User: How can a small binder grip a helical surface where greasy and aromatic side chains lie among charged ones? The target is a bifunctional DNA primase/polymerase domain protein from Lentilactobacillus.

Target: MTAHGYLDATDNLIQLGEWFDNDRQYNLGLRLADTGIVVVDIDHHTQIDGRKVLKQWQAKGMTLIPQYAEQTPHDGLHYFFKTNQKLPDKVIVPSIELKTKQIMMAPSQLDGKPYQTIKGTDLTRLSPLPAWLVNLLTSQQTAHKTLQHRLYKSWTGKLLDQLVTGTDQGQRNIYLTSLLGKLLHTGCDGDTAYSLLVFANEHLTPPLPDQEVNTIFKSLLKRALK

Starting minibinder: MSDEEEVIALLEEGYVLIKAAERALDEGDRERGRALYERAAEVMRDLAAMYIIFKHHASPEKAGIVARFKQLQMYLSARLERAKERLDS

Predicted complex (target, then binder):
Amino acid sequence: MTAHGYLDATDNLIQLGEWFDNDRQYNLGLRLADTGIVVVDIDHHTQIDGRKVLKQWQAKGMTLIPQYAEQTPHDGLHYFFKTNQKLPDKVIVPSIELKTKQIMMAPSQLDGKPYQTIKGTDLTRLSPLPAWLVNLLTSQQTAHKTLQHRLYKSWTGKLLDQLVTGTDQGQRNIYLTSLLGKLLHTGCDGDTAYSLLVFANEHLTPPLPDQEVNTIFKSLLKRALK
Amino acid sequence: MSDEEEVIALLEEGYVLIKAAERALDEGDRERGRALYERAAEVMRDLAAMYIIFKHHASPEKAGIVARFKQLQMYLSARLERAKERLDS
Repeated sequence: MTAHGYLDATDNLIQLGEWFDNDRQYNLGLRLADTGIVVVDIDHHTQIDGRKVLKQWQAKGMTLIPQYAEQTPHDGLHYFFKTNQKLPDKVIVPSIELKTKQIMMAPSQLDGKPYQTIKGTDLTRLSPLPAWLVNLLTSQQTAHKTLQHRLYKSWTGKLLDQLVTGTDQGQRNIYLTSLLGKLLHTGCDGDTAYSLLVFANEHLTPPLPDQEVNTIFKSLLKRALK
Repeated sequence: MSDEEEVIALLEEGYVLIKAAERALDEGDRERGRALYERAAEVMRDLAAMYIIFKHHASPEKAGIVARFKQLQMYLSARLERAKERLDS
């Protein structure tokens, strides 16, 4: 239910566009300071391509996977994370920088090219900045998370099996609710979680009605986003 | 009501509540500003879920509307976060 006193139903999209276009006359920077949000800015305008550095880190087990990411107008990447650490702006390597105070983001444009979302839906559900990177930034010894990595990989295998195993009648709602909770706990995109929830429903005998699946999704996602 | 209509309704409500919260804060009424912020935040959580459902089922000819809804959602989320910063300062 919405407040209808401000907009006519027949002109909703046009009127919303007009309001937001007036607010979008100027490029908007997002203030990051004191928000708990940080951005890893991966660039390649120098002799060192930041994407190559990410590959090198990944090959060493130093994985950097965001829930929300953008492509910048100059073919760079902004990876958004959350942290409870107070971190300064810092050049990590020549092509990768931590931004903790302010950044440009969608729908802003530079030279007529927009910042474009390439992963995720919004800033309400961000992955934490990985511990190996926090340790690097604070000049402390990098902590190996080998045990956590093995447990995550093991839990992921079980989760993947559950997507296709299904359950018998009488347990379908509880099954999908539990599965969705696990999907959201992995930190995957909400789009991914919904698509996999719908897929898992197809393996139930019989599937739950779409309305019930959507009710499960709305309920858990809202709770997860609090 | 269709999924598209629900997304529009949530965008409208979120926009109205966010503007009202900003106005209350501009007028120095922090108690009302916080109450309106909390209502807006709840609407924005509802919007997040409805947008995902709408996008998943949208046919290819709806790509423009899907993209526009995303842009509006991101814009409102940024304004809501700025209002939170004002309340927490």

Advisor: It must cover nonpolar surface without stranding charges away from water or a partner. Every structure and outcome here is predicted, and none is measured. Each candidate mutates the template, the best binder so far. Residues numbered 190 and above are always the target's.

User: Tell me whether H56->Y with M74->E affects binding. On helix 2, H56 touches Y194 and hydrogen-bonds to S195; M74, on helix 3, has no lasting target contact.

Advisor: It seems to: predicted binding improves, and this becomes the template. The binder shifts, and Y56 rests against Y194, S195 and now V198, without the hydrogen bond. E74 finds no partner, so the larger ring plausibly helps, though neither mutation is isolated.

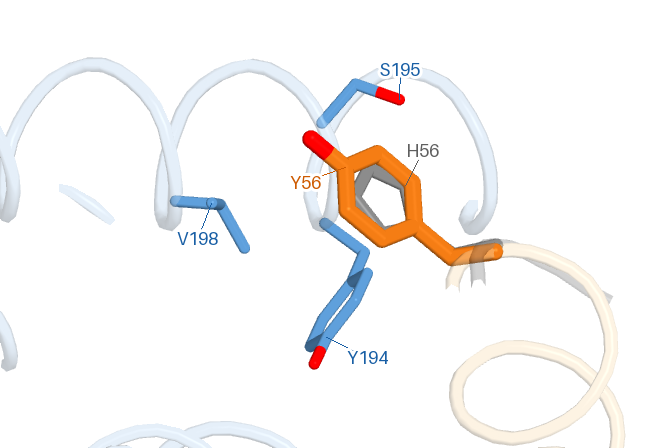
H56->Y beside Y194, S195 and V198, with the old side chain gray, the new orange and target residues blue. Dashes in these pictures mark polar contacts in a single prediction; the text follows the consensus of the predictions, so the two can differ.

User: Is A35->E likely to hurt? A35, on helix 2, lies outside the interface.

Advisor: No, the predicted interaction stays about the same. E35 also makes no steady contact, and the template keeps alanine.

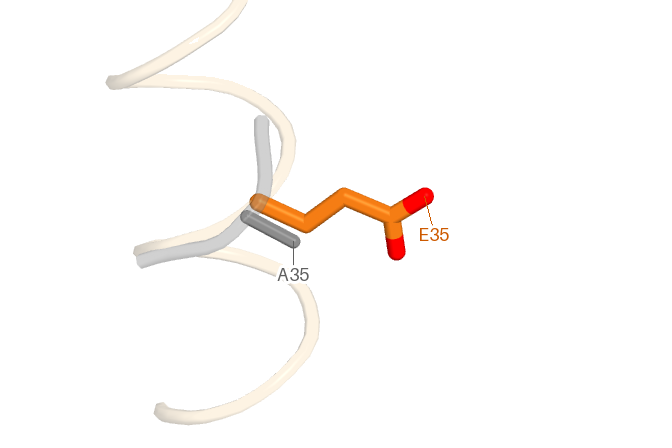
A35->E, with no target residue close enough to draw.

User: Is E42->Q with Y56->E an upgrade? On helix 2, E42 forms a salt bridge with K222, while Y56 covers Y194, S195 and V198.

Advisor: No, it's a large predicted downgrade, with no reliable placement of the binder. Neutralising one acid and replacing a ring with another could both contribute.

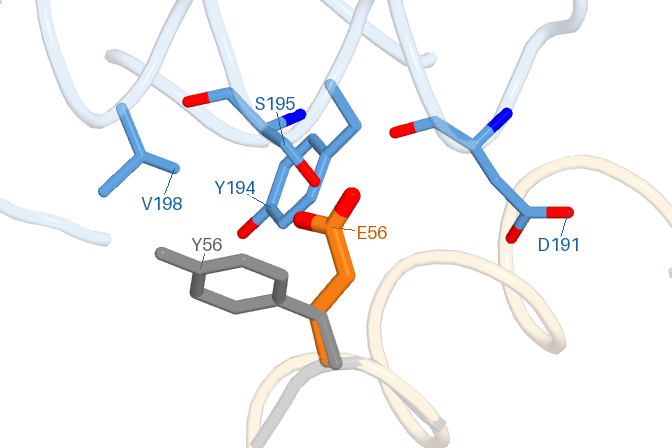
Y56->E overlaid on the earlier pose, near D191, Y194, S195 and V198.

User: Characterise the effect of I52->G, I53->V and K55->Y on helix 2. Both isoleucines touch Y194 and F217; I52 also meets G190 and D191, and I53 meets N214 and K218. K55 pairs with D191.

Advisor: Unfavourable: modelled binding suffers greatly, and no convincing arrangement emerges. Shrinking two nonpolar side chains while removing a salt bridge probably leaves too little grip.

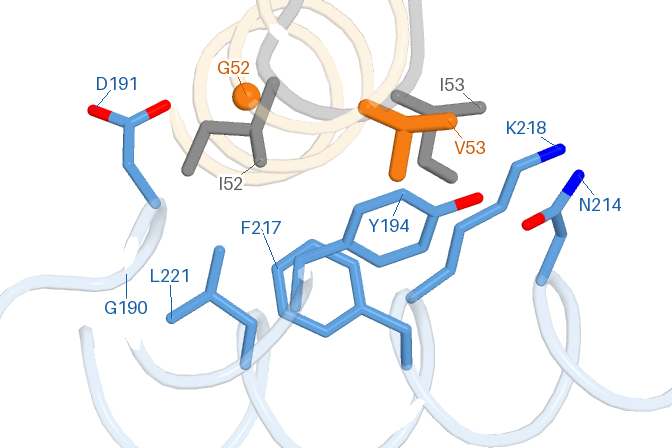
I52->G and I53->V overlaid on the earlier pose, near residues including Y194 and F217.

User: Explain briefly how E42->D, M50->Q and I53->Y change binding. E42 pairs with K222, M50 on helix 2 grazes K218, and I53 contacts Y194, N214, F217 and K218.

Advisor: They sharply erode predicted binding. The binder moves; D42 keeps the salt bridge and Q50 hydrogen-bonds to K218, but Y53 loses F217 and K218. Tyrosine may be too bulky here.

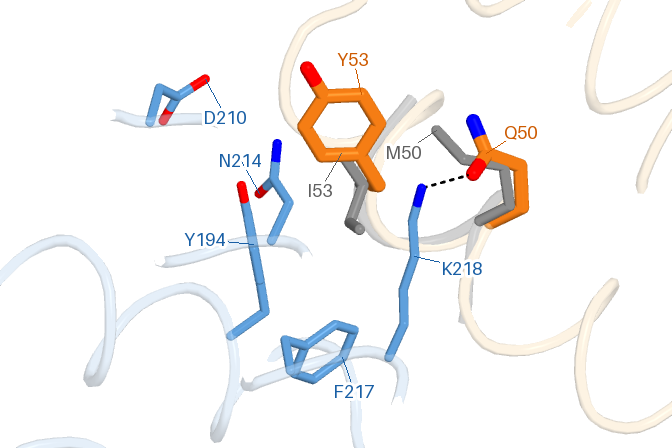
I53->Y and M50->Q beside Y194, D210, N214, F217 and K218.

User: Tell me whether K55->L alone affects binding. K55 forms a salt bridge with D191.

Advisor: It seems to: computed binding weakens greatly. L55 holds no steady contact, suggesting that the charge pair matters.

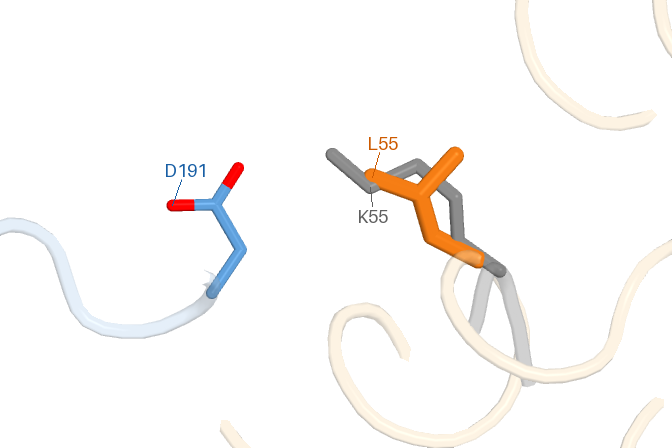
K55->L beside D191.

User: Is I52->S likely to hurt? I52 nestles against G190, D191, Y194 and F217.

Advisor: Yes, it's predicted to hurt badly. In a shifted pose, S52 hydrogen-bonds to D191 and touches F217, but loses G190 and Y194. A polar bond apparently cannot replace that nonpolar bulk.

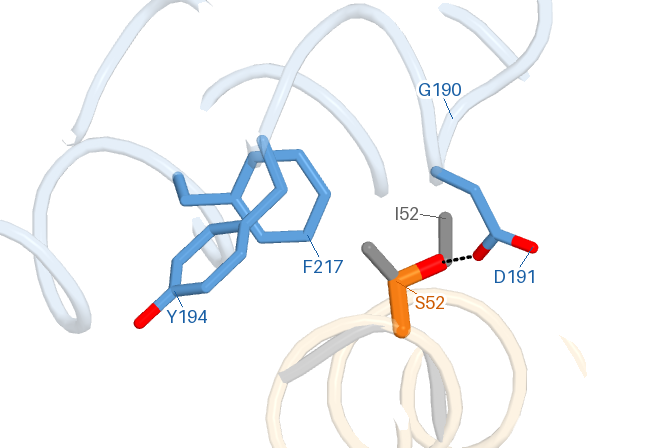
I52->S near G190, D191, Y194 and F217, with the old binder overlaid on the new pose.

User: Is D3->Y an upgrade? D3, early in helix 1, has no regular target partner.

Advisor: Yes, it's a predicted upgrade and becomes the template. The binder repositions, and Y3 hydrogen-bonds to N214. Tyrosine's reach probably gives helix 1 an extra foothold.

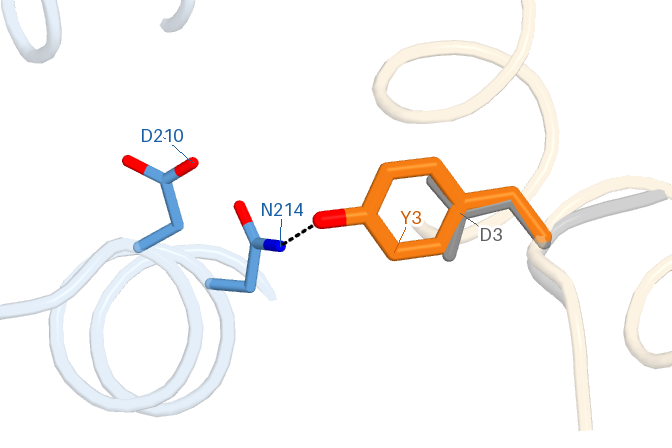
D3->Y near D210 and N214, with the old binder overlaid on the new pose.

User: Characterise E42->Q with I53->V. E42 pairs with K222; I53 lies against Y194, N214, F217 and K218.

Advisor: Unfavourable: predicted binding suffers greatly. Q42 only brushes K222, and V53 loses K218 while keeping its other neighbours. The missing charge, the shorter side chain or both may be responsible.

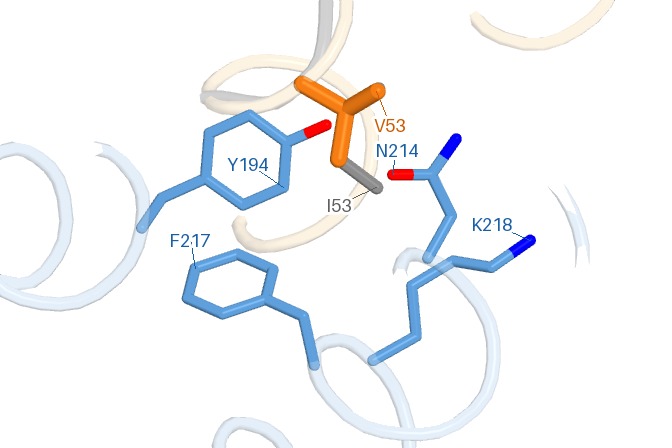
I53->V beside Y194, N214, F217 and K218.

User: Explain how E12->K on helix 1 and A41->S on helix 2 change binding. Neither template residue steadily touches the target.

Advisor: They erode modelled binding. The pose changes, yet neither new residue engages the target, so the contacts don't explain the loss.

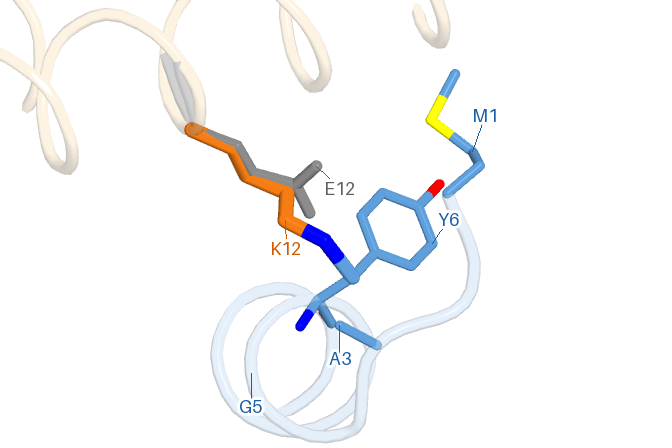
E12->K near target M1, A3, G5 and Y6, with the old binder overlaid on the new pose.

User: Tell me whether E42->D, A49->E and L76->W affect binding. E42 pairs with K222, A49 on helix 2 sits against F217, K218 and L221, and L76 on helix 3 is outside the interface.

Advisor: They seem to: predicted binding weakens drastically, leaving no dependable pose. Glutamate may crowd alanine's snug site and bury a charge, though W76 could also disturb the binder.

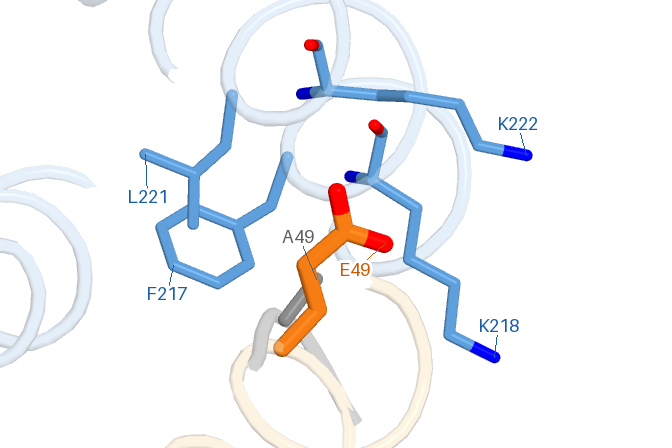
A49->E beside F217, K218, L221 and K222.

User: Are R39->E, E42->D and M50->E likely to hurt? R39, on helix 2, lacks a steady target contact, E42 pairs with K222, and M50 skims K218.

Advisor: No, they're expected to help, and all three enter the template. D42 retains the K222 salt bridge, E50 gains one with K218 as binder E6 loses its own, and E39 stays unengaged. More negative charge plausibly suits these lysines, but no single mutation can be credited.

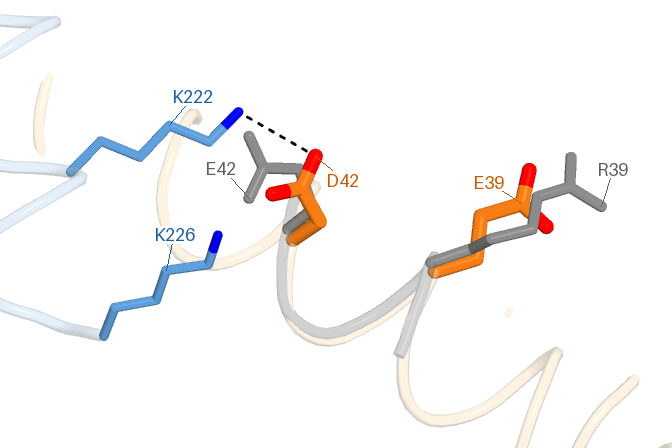
E42->D and R39->E, shown with K222 and K226.

User: Is R45->E with Y56->H an upgrade? R45, on helix 2, leans on L225 and K226; Y56 covers Y194, S195 and V198.

Advisor: No, it's a steep predicted downgrade. E45 keeps both neighbours and adds K222, while H56 regains the S195 hydrogen bond but loses V198. That fits a preference for tyrosine, although E45 may contribute, and binder A49 also loses L221.

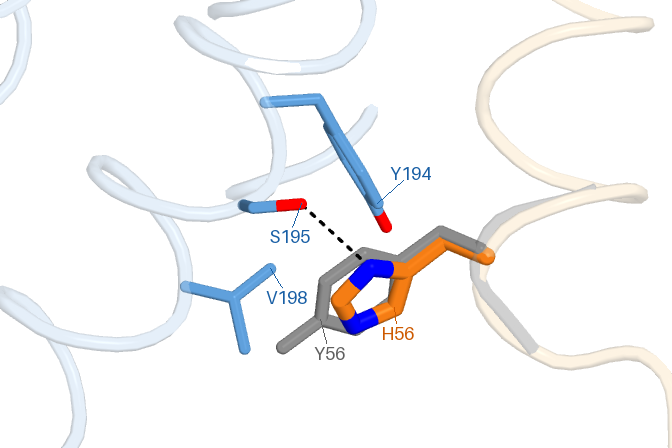
Y56->H near Y194, S195 and V198, with the old binder overlaid on the new pose.

User: Characterise R45->M, Y56->L and H57->N. R45 touches L225 and K226, Y56 spans Y194, S195 and V198, and neighbouring H57 rests on and hydrogen-bonds to Y194.

Advisor: Unfavourable: computed binding suffers. M45 adds K222, L56 touches only D191 and Y194, and N57 keeps just the hydrogen bond. Binder I52 also loses D191. Removing both rings may loosen the fit around Y194.

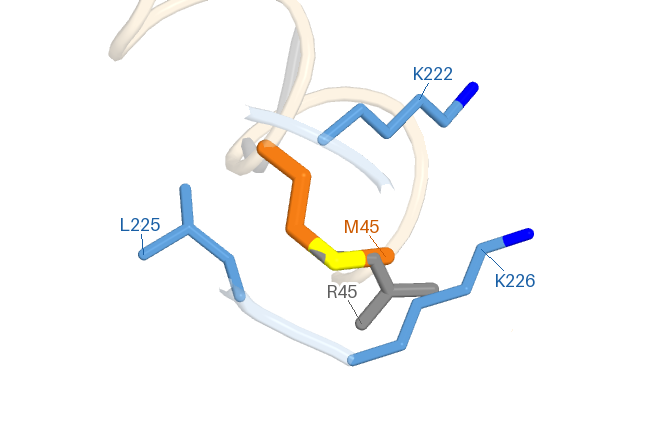
R45->M near K222, L225 and K226, with the old binder overlaid on the new pose.

User: Explain how D42->Y with Y56->T changes binding. D42 pairs with K222; Y56 contacts Y194, S195 and V198.

Advisor: It severely erodes predicted binding. The binder shifts, Y42 hardly reaches K222, and T56 retains only Y194. Lost charge pairing and reduced coverage are both plausible causes.

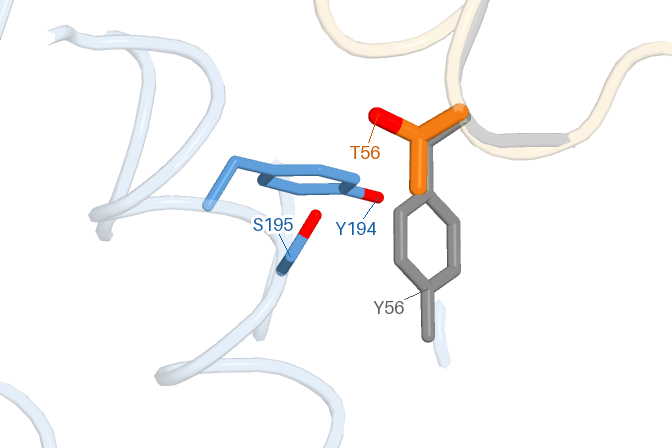
Y56->T near Y194 and S195, with the old binder overlaid on the new pose.

User: Which design is best overall?

Advisor: The template carrying D3->Y, R39->E, E42->D, M50->E, H56->Y and M74->E, which is predicted to bind far better than the start.

Final sequence: MSYEEEVIALLEEGYVLIKAAERALDEGDRERGRALYEEAADVMRDLAAEYIIFKYHASPEKAGIVARFKQLQEYLSARLERAKERLDS

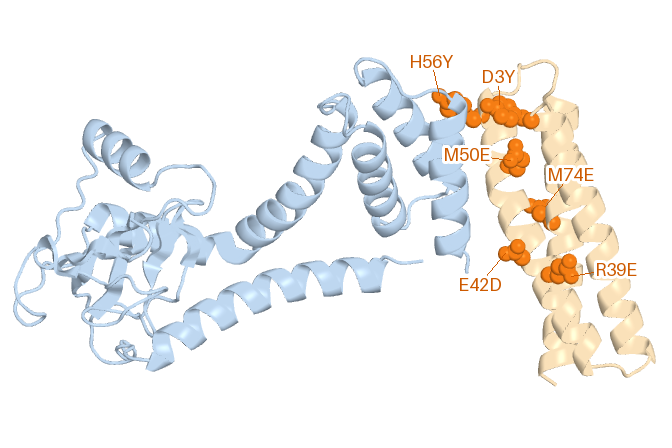
The final complex, with the target pale blue, the binder pale orange and side chains changed from the start as orange spheres.

User: What does this target want from a binder?

Advisor: The predictions favour an interface carried by helix 2, with a nonpolar centre: small A49 against F217 and L221, and isoleucines at 52 and 53 against Y194 and F217. Beside it, they favour tyrosine at 56 reaching V198, while H57 meets Y194. Complementary charges surround this centre, with K55 facing D191, acids at 42 and 46 facing K222, and an acid at 50 facing K218. R45 covers L225 and K226, and Y3 adds a hydrogen bond to N214.

Single mutations support the choices at 3, 52 and 55; the rest depend on combined mutations or contacts alone. The predictions argue against a small polar residue at 52 or losing the charge at 55 and, less certainly, against neutralising 42, putting a large charged residue at 49, resizing 53 or replacing Y56.